Mutating a nanobody against a universal stress protein

The target was a nucleotide-binding universal stress protein of the UspA family from Alphaproteobacteria, or possibly one domain of it: MYHDILVALDLEDPSDVSHTLPAAIHQTQASGARLHAMTVLPSFGMSIVGQYFPPGYEKDLADKVMRQLKDSVRPHLPEGLDVHFAVGEGNVYEAVLTVARRTNADLIVIGAHRPELKDYLLGPNAARVVRHADTSVLVVRPDE

The starting binder was a nanobody (VHH): EVQLVESGGGLVQAGGSLRLSCVASGINANLRNRAWYRQPPGNERDWVATIVNGVTLYADSVKGRFTVSRDNAKNTLYLQMNSLEPEDTATYYCWDYDKRIWGQGTLVTVSS

The two are predicted to dock like this:
Amino acid sequence: MYHDILVALDLEDPSDVSHTLPAAIHQTQASGARLHAMTVLPSFGMSIVGQYFPPGYEKDLADKVMRQLKDSVRPHLPEGLDVHFAVGEGNVYEAVLTVARRTNADLIVIGAHRPELKDYLLGPNAARVVRHADTSVLVVRPDE
Amino acid sequence: EVQLVESGGGLVQAGGSLRLSCVASGINANLRNRAWYRQPPGNERDWVATIVNGVTLYADSVKGRFTVSRDNAKNTLYLQMNSLEPEDTATYYCWDYDKRIWGQGTLVTVSS
């Protein structure tokens, strides 16, 4: 029985909405858990020569990504299920682990994320989450 | 090594349109989080538009006129530029947030 379940979503990967998210919702309902949904932004390091962001740009992007996350998740939620939303930044697997700790997650749900490789290989971020997580990890593959 | 190559620049009259392309090539060149920057003659490089996680953001100076899009199967980022003005004259650069690399640039000249 899980208490806090974290699902990490790539908003550009349709299999996360079609497979990963429903799997997390199913586990959440089965356990009577709280659901946490997240996605990750790249780091916008200030030390990059030749790169300039206007003041407030990073916040504007984070706000837009948060809205996109909510819009992608909410249509799939059963009535009465509370969901916490988070946007992490930087390295994908590190951001997932950081949010898992903050939310006291005892299950992390992620997609496999290697569509150009054979079905039995994990993407580098999923593999690193499995290797480094202190919790159970459910890795979701599209249909077979 | 991953490389970014821009194309589609040229000379266009004010009010016209151009479509720029940025192709990513090389091993592990499936690049999704990218941006367009531009450098007007004699000026610093300015941010134009960003696409991250399918979310787009535009500089105020181009909002409503420029559209960024992406074809992931071709590893190509596009910038559709409509209603071009002489102030849009610049070398346009593609930037990748994950690899932290620039393309070589493509020159756009907008004449009256």
């Amino acid at each position: 029985m899980y208490h806090d379940i974290l699902v990490a979503l790539d908003l550009e990967d349709p299999s996360d909405v079609s497979h990963t998210l429903p799997a997390a919702i199913h586990q959440t309902q089965a356990s009577g858990a709280r659901l946490h949904a997240m996605t990750v932004l790249p780091s916008f390091g200030m030390s990059i020569v030749g790169q300039y962001f206007p003041p407030g740009y990073e916040k504007d992007l984070a706000d837009k990504v948060m809205r996109q996350l909510k819009d992608s998740v909410r249509p799939h939620l059963p009535e009465g299920l509370d969901v916490h939303f988070a946007v992490g930044e930087g390295n994908v697997y590190e951001a997932v682990l950081t949010v898992a700790r903050r939310t006291n997650a005892d299950l992390i749900v992620i997609g496999a994320h290697r569509p150009e490789l054979k079905d039995y290989l994990l993407g580098p971020n999923a593999a690193r989450v499995v290797r480094h997580a202190d919790t159970s990890v459910l890795v979701v593959r599209p249909d077979e | 090594e991953v490389q970014l190559v821009e194309s589609g620049g040229g000379l266009v009259q004010a009010g016209g349109s151009l479509r720029l392309s940025c192709v990513a090539s090389g091993i592990n060149a499936n690049l999704r989080n990218r941006a367009w920057y531009r450098q007007p003659p004699g000026n610093e490089r300015d941010w134009v538009a960003t696409i991250v996680n399918g979310v787009t953001l535009y500089a105020d100076s181009v909002k409503g006129r420029f559209t960024v899009s992406r074809d992931n199967a071709k590893n190509t980022l596009y910038l559709q530029m409509n209603s071009l003005e002489p102030e849009d004259t610049a070398t346009y650069y593609c930037w990748d947030y994950d690899k932290r690399i620039w393309g070589q640039g493509t020159l756009v000249t907008v004449s009256s």

Residues are numbered sequentially along each chain, not by an antibody scheme. Every structure here, and every rise, fall or lack of change in affinity, was computed rather than measured.

The site combined a helix with neighbouring loops. The binder's CDR2 lay against target helix residues Tyr57, Asp60, Leu61, Lys64, Val65 and Gln68. Its CDR3 and framework covered the hydrophobic target loop residues Pro42, Phe44, Phe53 and Pro54, while binder Arg32 and Arg70 formed salt bridges with target Asp10 and Glu12.

The starting nanobody served as the working design, the standard for comparing each candidate. The first candidate carried Thr56Val, at a CDR2 residue that only grazed target Lys64. Predicted affinity was essentially unchanged, and the mutation was not kept. Valine made no lasting target contact, suggesting that this side chain contributed little.

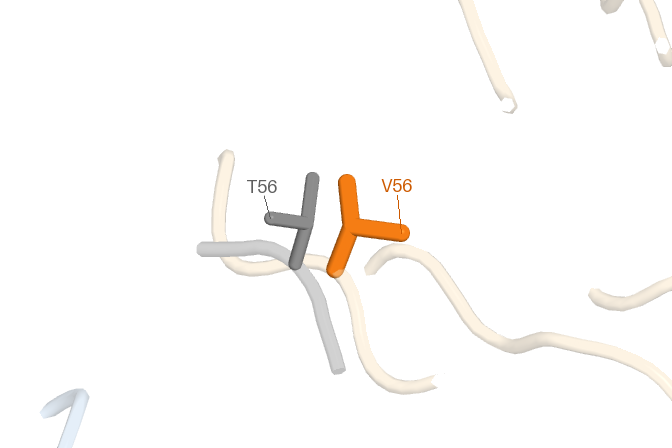
Thr56Val, with the old side chain gray and the new one orange; target residues, blue in close-ups, are too distant to appear here. Throughout, dashed lines are the polar contacts of just the one model drawn; only those that persist from model to model count as bonds in the text.

Val52Phe enlarged a CDR2 residue that rested against target Pro42 and Leu61. Predicted affinity was much lower, so valine stayed. The binder could not be placed on the target with confidence, leaving its contacts unknown. Possibly the ring was too large for the space between loop and helix.

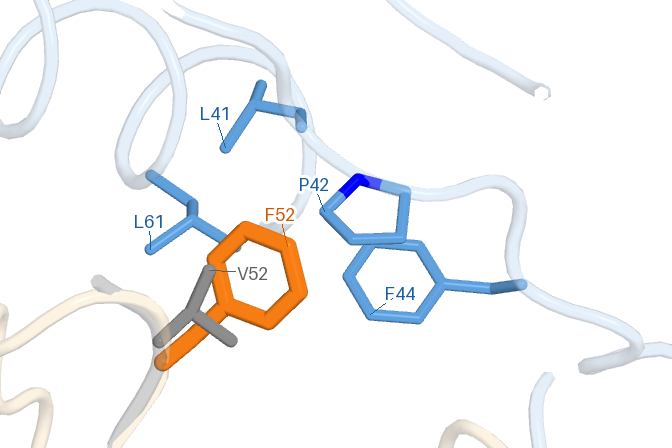
Val52Phe with target Leu41, Pro42, Phe44 and Leu61.

Thr56Tyr/Tyr97Phe changed the peripheral threonine along with a CDR3 tyrosine that touched target Pro42, Phe44 and Phe53 and hydrogen-bonded to target Tyr57. Predicted affinity held about level, and neither mutation was adopted. Binder Tyr56 found no steady partner, Phe97 kept the hydrophobic contacts without the hydrogen bond, and binder Trp95 gained contact with target Val49. The ring at position 97 seemed to matter more than its hydroxyl.

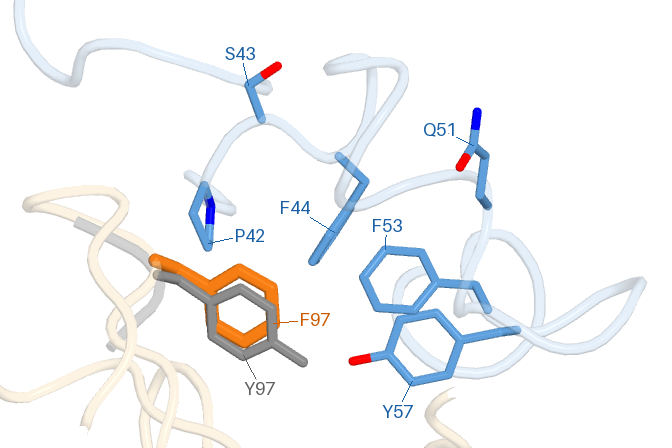
Tyr97Phe with target residues including Pro42, Phe44, Phe53 and Tyr57.

Val52Met put a longer, flexible side chain in place of the valine touching target Pro42 and Leu61. This candidate had lower predicted affinity and was dropped. Again no reliable pose emerged, so a preference for a compact residue here was only a tentative reading.

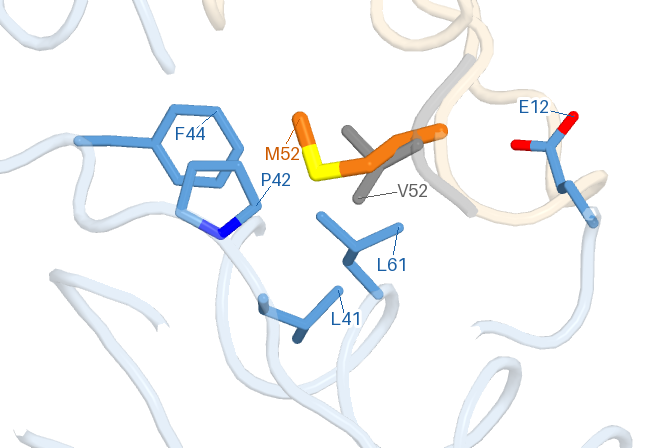
Val52Met with target Glu12, Leu41, Pro42, Phe44 and Leu61.

Next came Leu31Val/Asn53Leu. Leu31 in CDR1 had no steady target contact, whereas Asn53 in CDR2 made a backbone hydrogen bond to target Glu12 and bonded to the backbone of target Val40. Predicted affinity was higher, and the pair entered the working design. Val31 also lacked a partner, but Leu53 packed against target Val65 and made a backbone hydrogen bond to target Gln68. Target Tyr57 lost its packing with binder Thr50 and its hydrogen bond to binder Tyr97. Hydrophobic contact with the helix may explain the gain, though neither mutation was tested alone.

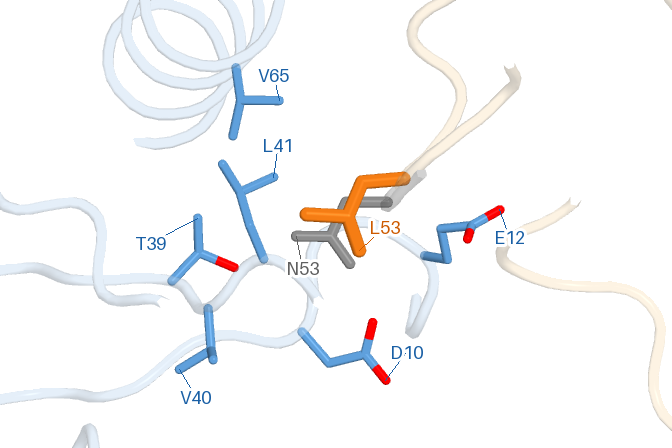
Asn53Leu with target residues including Glu12, Val40 and Val65.

In Leu57Met/Tyr97Phe/Lys99Arg, the original CDR2 leucine lay along target Tyr57, Asp60, Leu61 and Lys64. In CDR3, Tyr97 now touched target Pro42 and Phe44, and Lys99 had no stable contact. Predicted affinity rose, and all three mutations were carried forward. Met57 kept the same partners, Phe97 added target Phe53, and Arg99 remained unengaged. Binder Thr50 packed against target Tyr57 again. Flexible methionine may have fitted the helix better, or phenylalanine the hydrophobic loops, but their shares could not be separated.

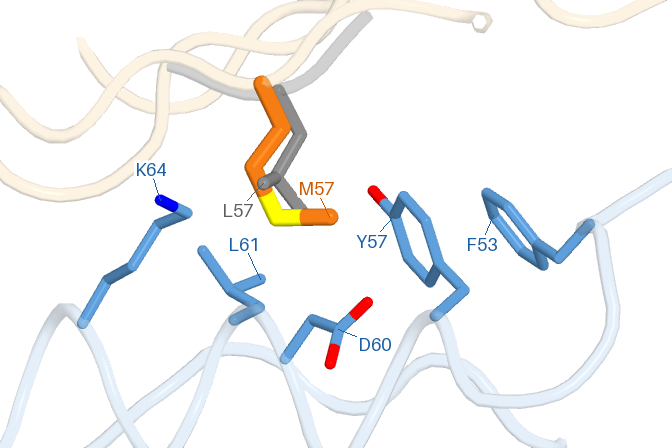
Leu57Met with target Phe53, Tyr57, Asp60, Leu61 and Lys64.

Arg34Met removed a charge from a CDR1 position with no persistent target contact. Predicted affinity was higher, so Met34 joined the working design. It made no steady contact either, and binder Trp102 lost its packing against target Ile48. The contacts did not explain this gain.

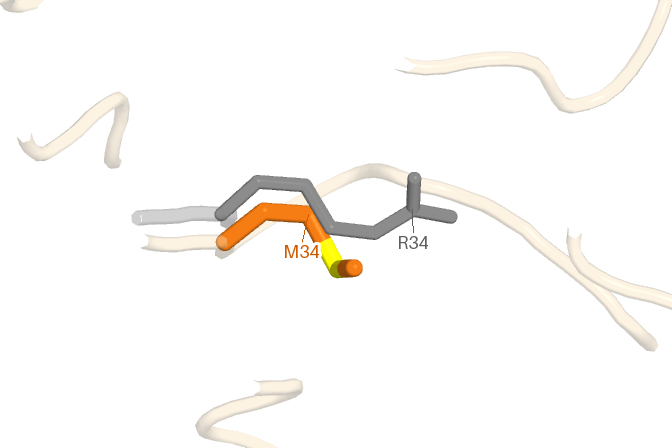
Arg34Met, with no target residue near enough to be drawn.

Gly54Phe/Phe97Leu altered a CDR2 glycine that brushed target Glu12 and Gln68, and the CDR3 ring that met target Pro42, Phe44 and Phe53. The pair lowered predicted affinity and was set aside. Phe54 packed against target Glu12 and Gln68, and binder Leu53 also reached Glu12, but Leu97 lacked the contact with target Phe53. Losing that aromatic pairing, or glycine's backbone freedom, may have outweighed the added packing.

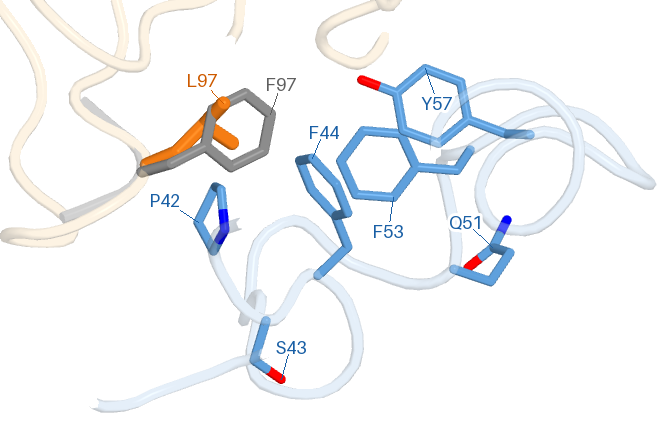
Phe97Leu with target residues including Pro42, Phe44 and Phe53.

Asn33Trp/Asp98Val replaced a CDR1 asparagine that leaned on target Pro42 and a CDR3 aspartate that only skimmed it. Predicted affinity fell sharply, and the working design stood. Trp33 spread across target Val40, Leu41 and Pro42, while Val98 had no steady contact. Binder Leu53 gained a backbone hydrogen bond to target Glu12, but binder Val52 lost target Leu61. The bulky indole may have shifted CDR2 on the helix, although removing the aspartate could also have been costly.

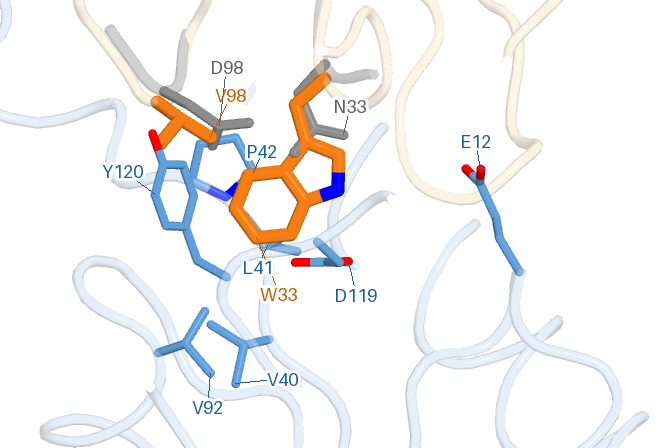
Asn33Trp/Asp98Val with target residues including Val40, Leu41 and Pro42.

Asn33Tyr/Met57Leu changed the same asparagine beside target Pro42 and restored leucine where methionine lay along target Tyr57, Asp60, Leu61 and Lys64. Predicted affinity was far lower, and both mutations were discarded. Each new residue kept its predecessor's partners, but the rest of CDR2 rearranged. Binder Val52 and Val55 lost target Leu61, with Val52 gaining target Phe44. Binder Leu53 lost its backbone hydrogen bond to target Gln68 and, like Gly54, formed one to target Glu12. A ring at position 33 may again have displaced CDR2, though the leucine could have shared the blame.

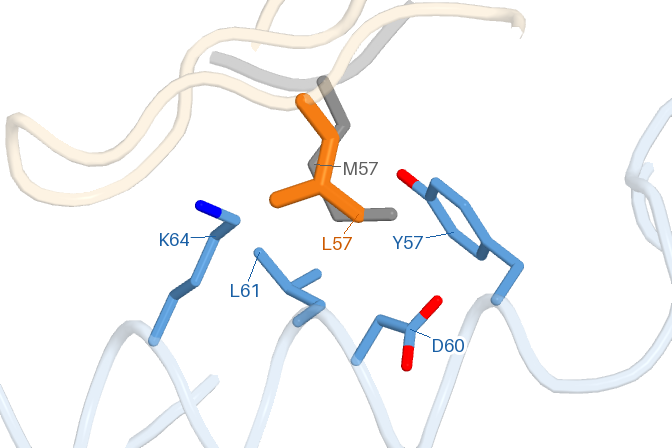
Met57Leu with target Tyr57, Asp60, Leu61 and Lys64.

Met57Phe changed only the methionine lying against target Tyr57, Asp60, Leu61 and Lys64. The result was much lower predicted affinity, and methionine was retained. Phenylalanine touched the same residues, so the contacts alone gave no explanation. A broad, rigid ring perhaps followed the helix surface less well than an aliphatic chain.

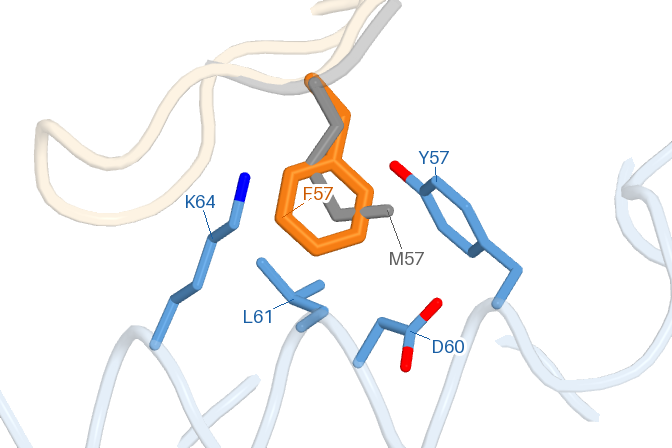
Met57Phe with target Tyr57, Asp60, Leu61 and Lys64.

Leu53Phe enlarged the binder residue that packed against target Val65 and made a backbone hydrogen bond to target Gln68. Predicted affinity declined, so leucine stayed. The ring left Val65 for target Leu11, Glu12 and Val40. The bond to Gln68 survived, and binder positions 53 and 54 added backbone hydrogen bonds to Glu12. Packing beside an acidic loop was probably a poor exchange for leucine's fit against the helix.

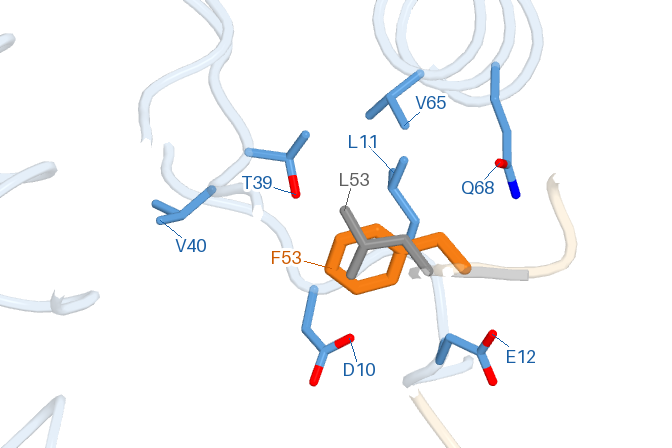
Leu53Phe with target residues including Leu11, Glu12, Val40 and Val65.

Val52Ala/Leu53Ala shortened the valine touching target Pro42 and Leu61 and the leucine touching target Val65. Predicted affinity came out lower, and the candidate was not kept. Ala52 held only Pro42, while Ala53 touched target Leu41 and Val65 without the bond to Gln68. Binder Gly54 gained a backbone hydrogen bond to target Glu12, but binder Val55 lost target Leu61. The smaller side chains probably left the helix less well covered.

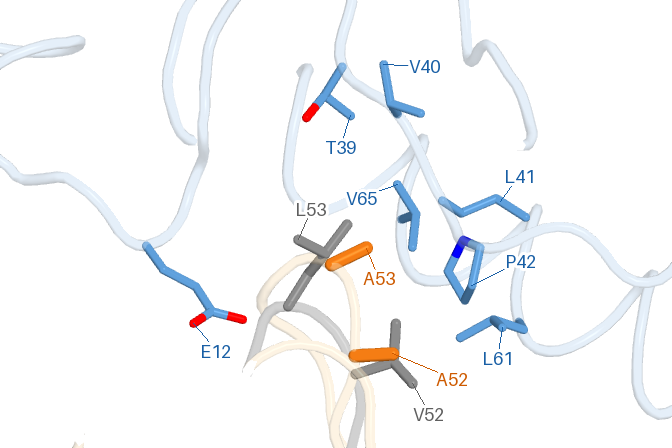
Val52Ala/Leu53Ala with target residues including Leu41, Pro42, Leu61 and Val65.

Leu53Gly/Gly54Ala removed the side chain resting on target Val65 and added a methyl group to the glycine near target Glu12 and Gln68. Predicted affinity dropped steeply, leaving the working design as it was. Gly53 merely brushed Glu12, having lost both the Val65 packing and the Gln68 bond, and Ala54 gained nothing. The missing leucine was a likely cause, though moving the glycine may also have strained the turn.

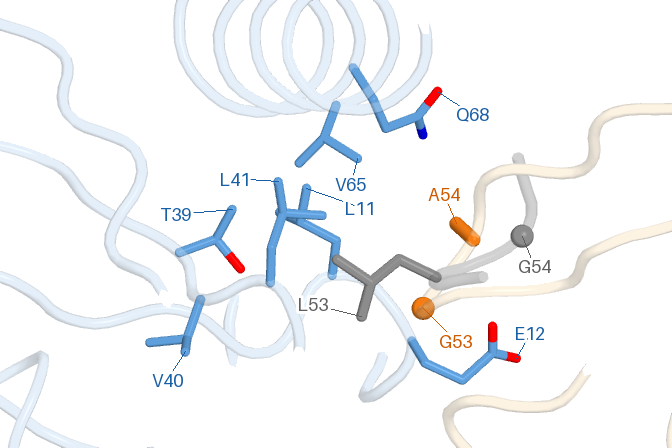
Leu53Gly/Gly54Ala with target residues including Glu12, Val65 and Gln68.

Leu53Phe/Val55Ala changed the leucine on target Val65 together with a CDR2 valine that spanned target Leu61, Lys64 and Val65. Predicted affinity was much lower, and neither mutation was retained. The new phenylalanine touched target Leu11, Glu12 and Val65 and kept the bond to Gln68, but Ala55 reached only Lys64. Binder Tyr37 also lost target Phe53. Because Leu53Phe alone had cost less, trimming Val55 probably added to the penalty.

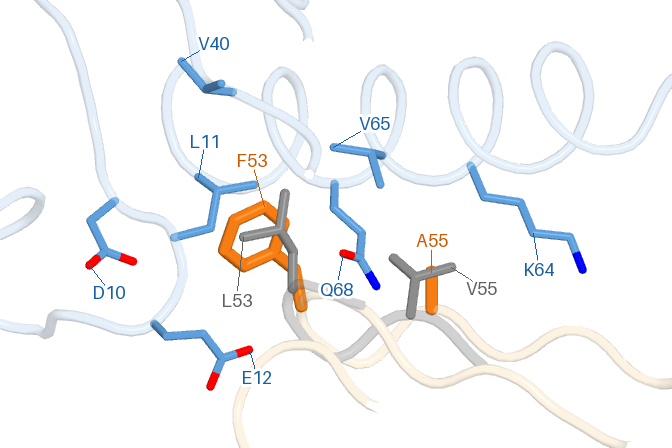
Leu53Phe/Val55Ala with target residues including Leu11, Glu12, Lys64 and Val65.

The best design overall carried Leu31Val/Arg34Met/Asn53Leu/Leu57Met/Tyr97Phe/Lys99Arg. Its predicted affinity was much higher than that of the starting nanobody, and its interface was modelled with moderate confidence.

Its sequence was: EVQLVESGGGLVQAGGSLRLSCVASGINANVRNMAWYRQPPGNERDWVATIVLGVTMYADSVKGRFTVSRDNAKNTLYLQMNSLEPEDTATYYCWDFDRRIWGQGTLVTVSS

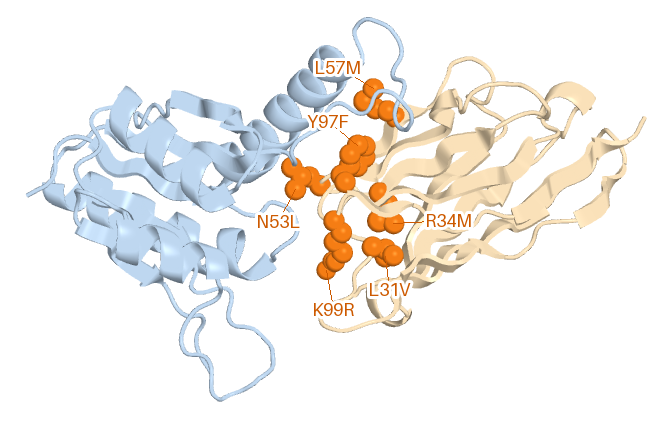
The final complex, with the target pale blue, the binder pale orange and side chains that differ from the start as orange spheres.

Against this target, the predictions favored a CDR2 of medium-sized, nonaromatic hydrophobic residues: Val52 between target Pro42 and Leu61, Leu53 on target Val65, and Val55 and Met57 along the helix. They favored an aromatic ring at binder position 97 against target Pro42, Phe44 and Phe53, with no apparent need for a hydroxyl. Methionine was preferred to arginine at binder position 34, for reasons the contacts did not reveal. Binder Tyr37, Trp47 and Thr50 covered the target's aromatic patch, and Arg32 and Arg70 paired with its acidic loop, though none of these was varied.

The predictions disfavored rings at binder positions 52, 53 and 57, and methionine at 52. On the less direct evidence of paired mutations, they also disfavored rings in place of Asn33, replacing Gly54, and shrinking residues 52, 53 or 55. Added contacts with target Glu12 repeatedly accompanied lower predicted affinity, so a close fit along the helix appeared to matter more than reaching extra residues.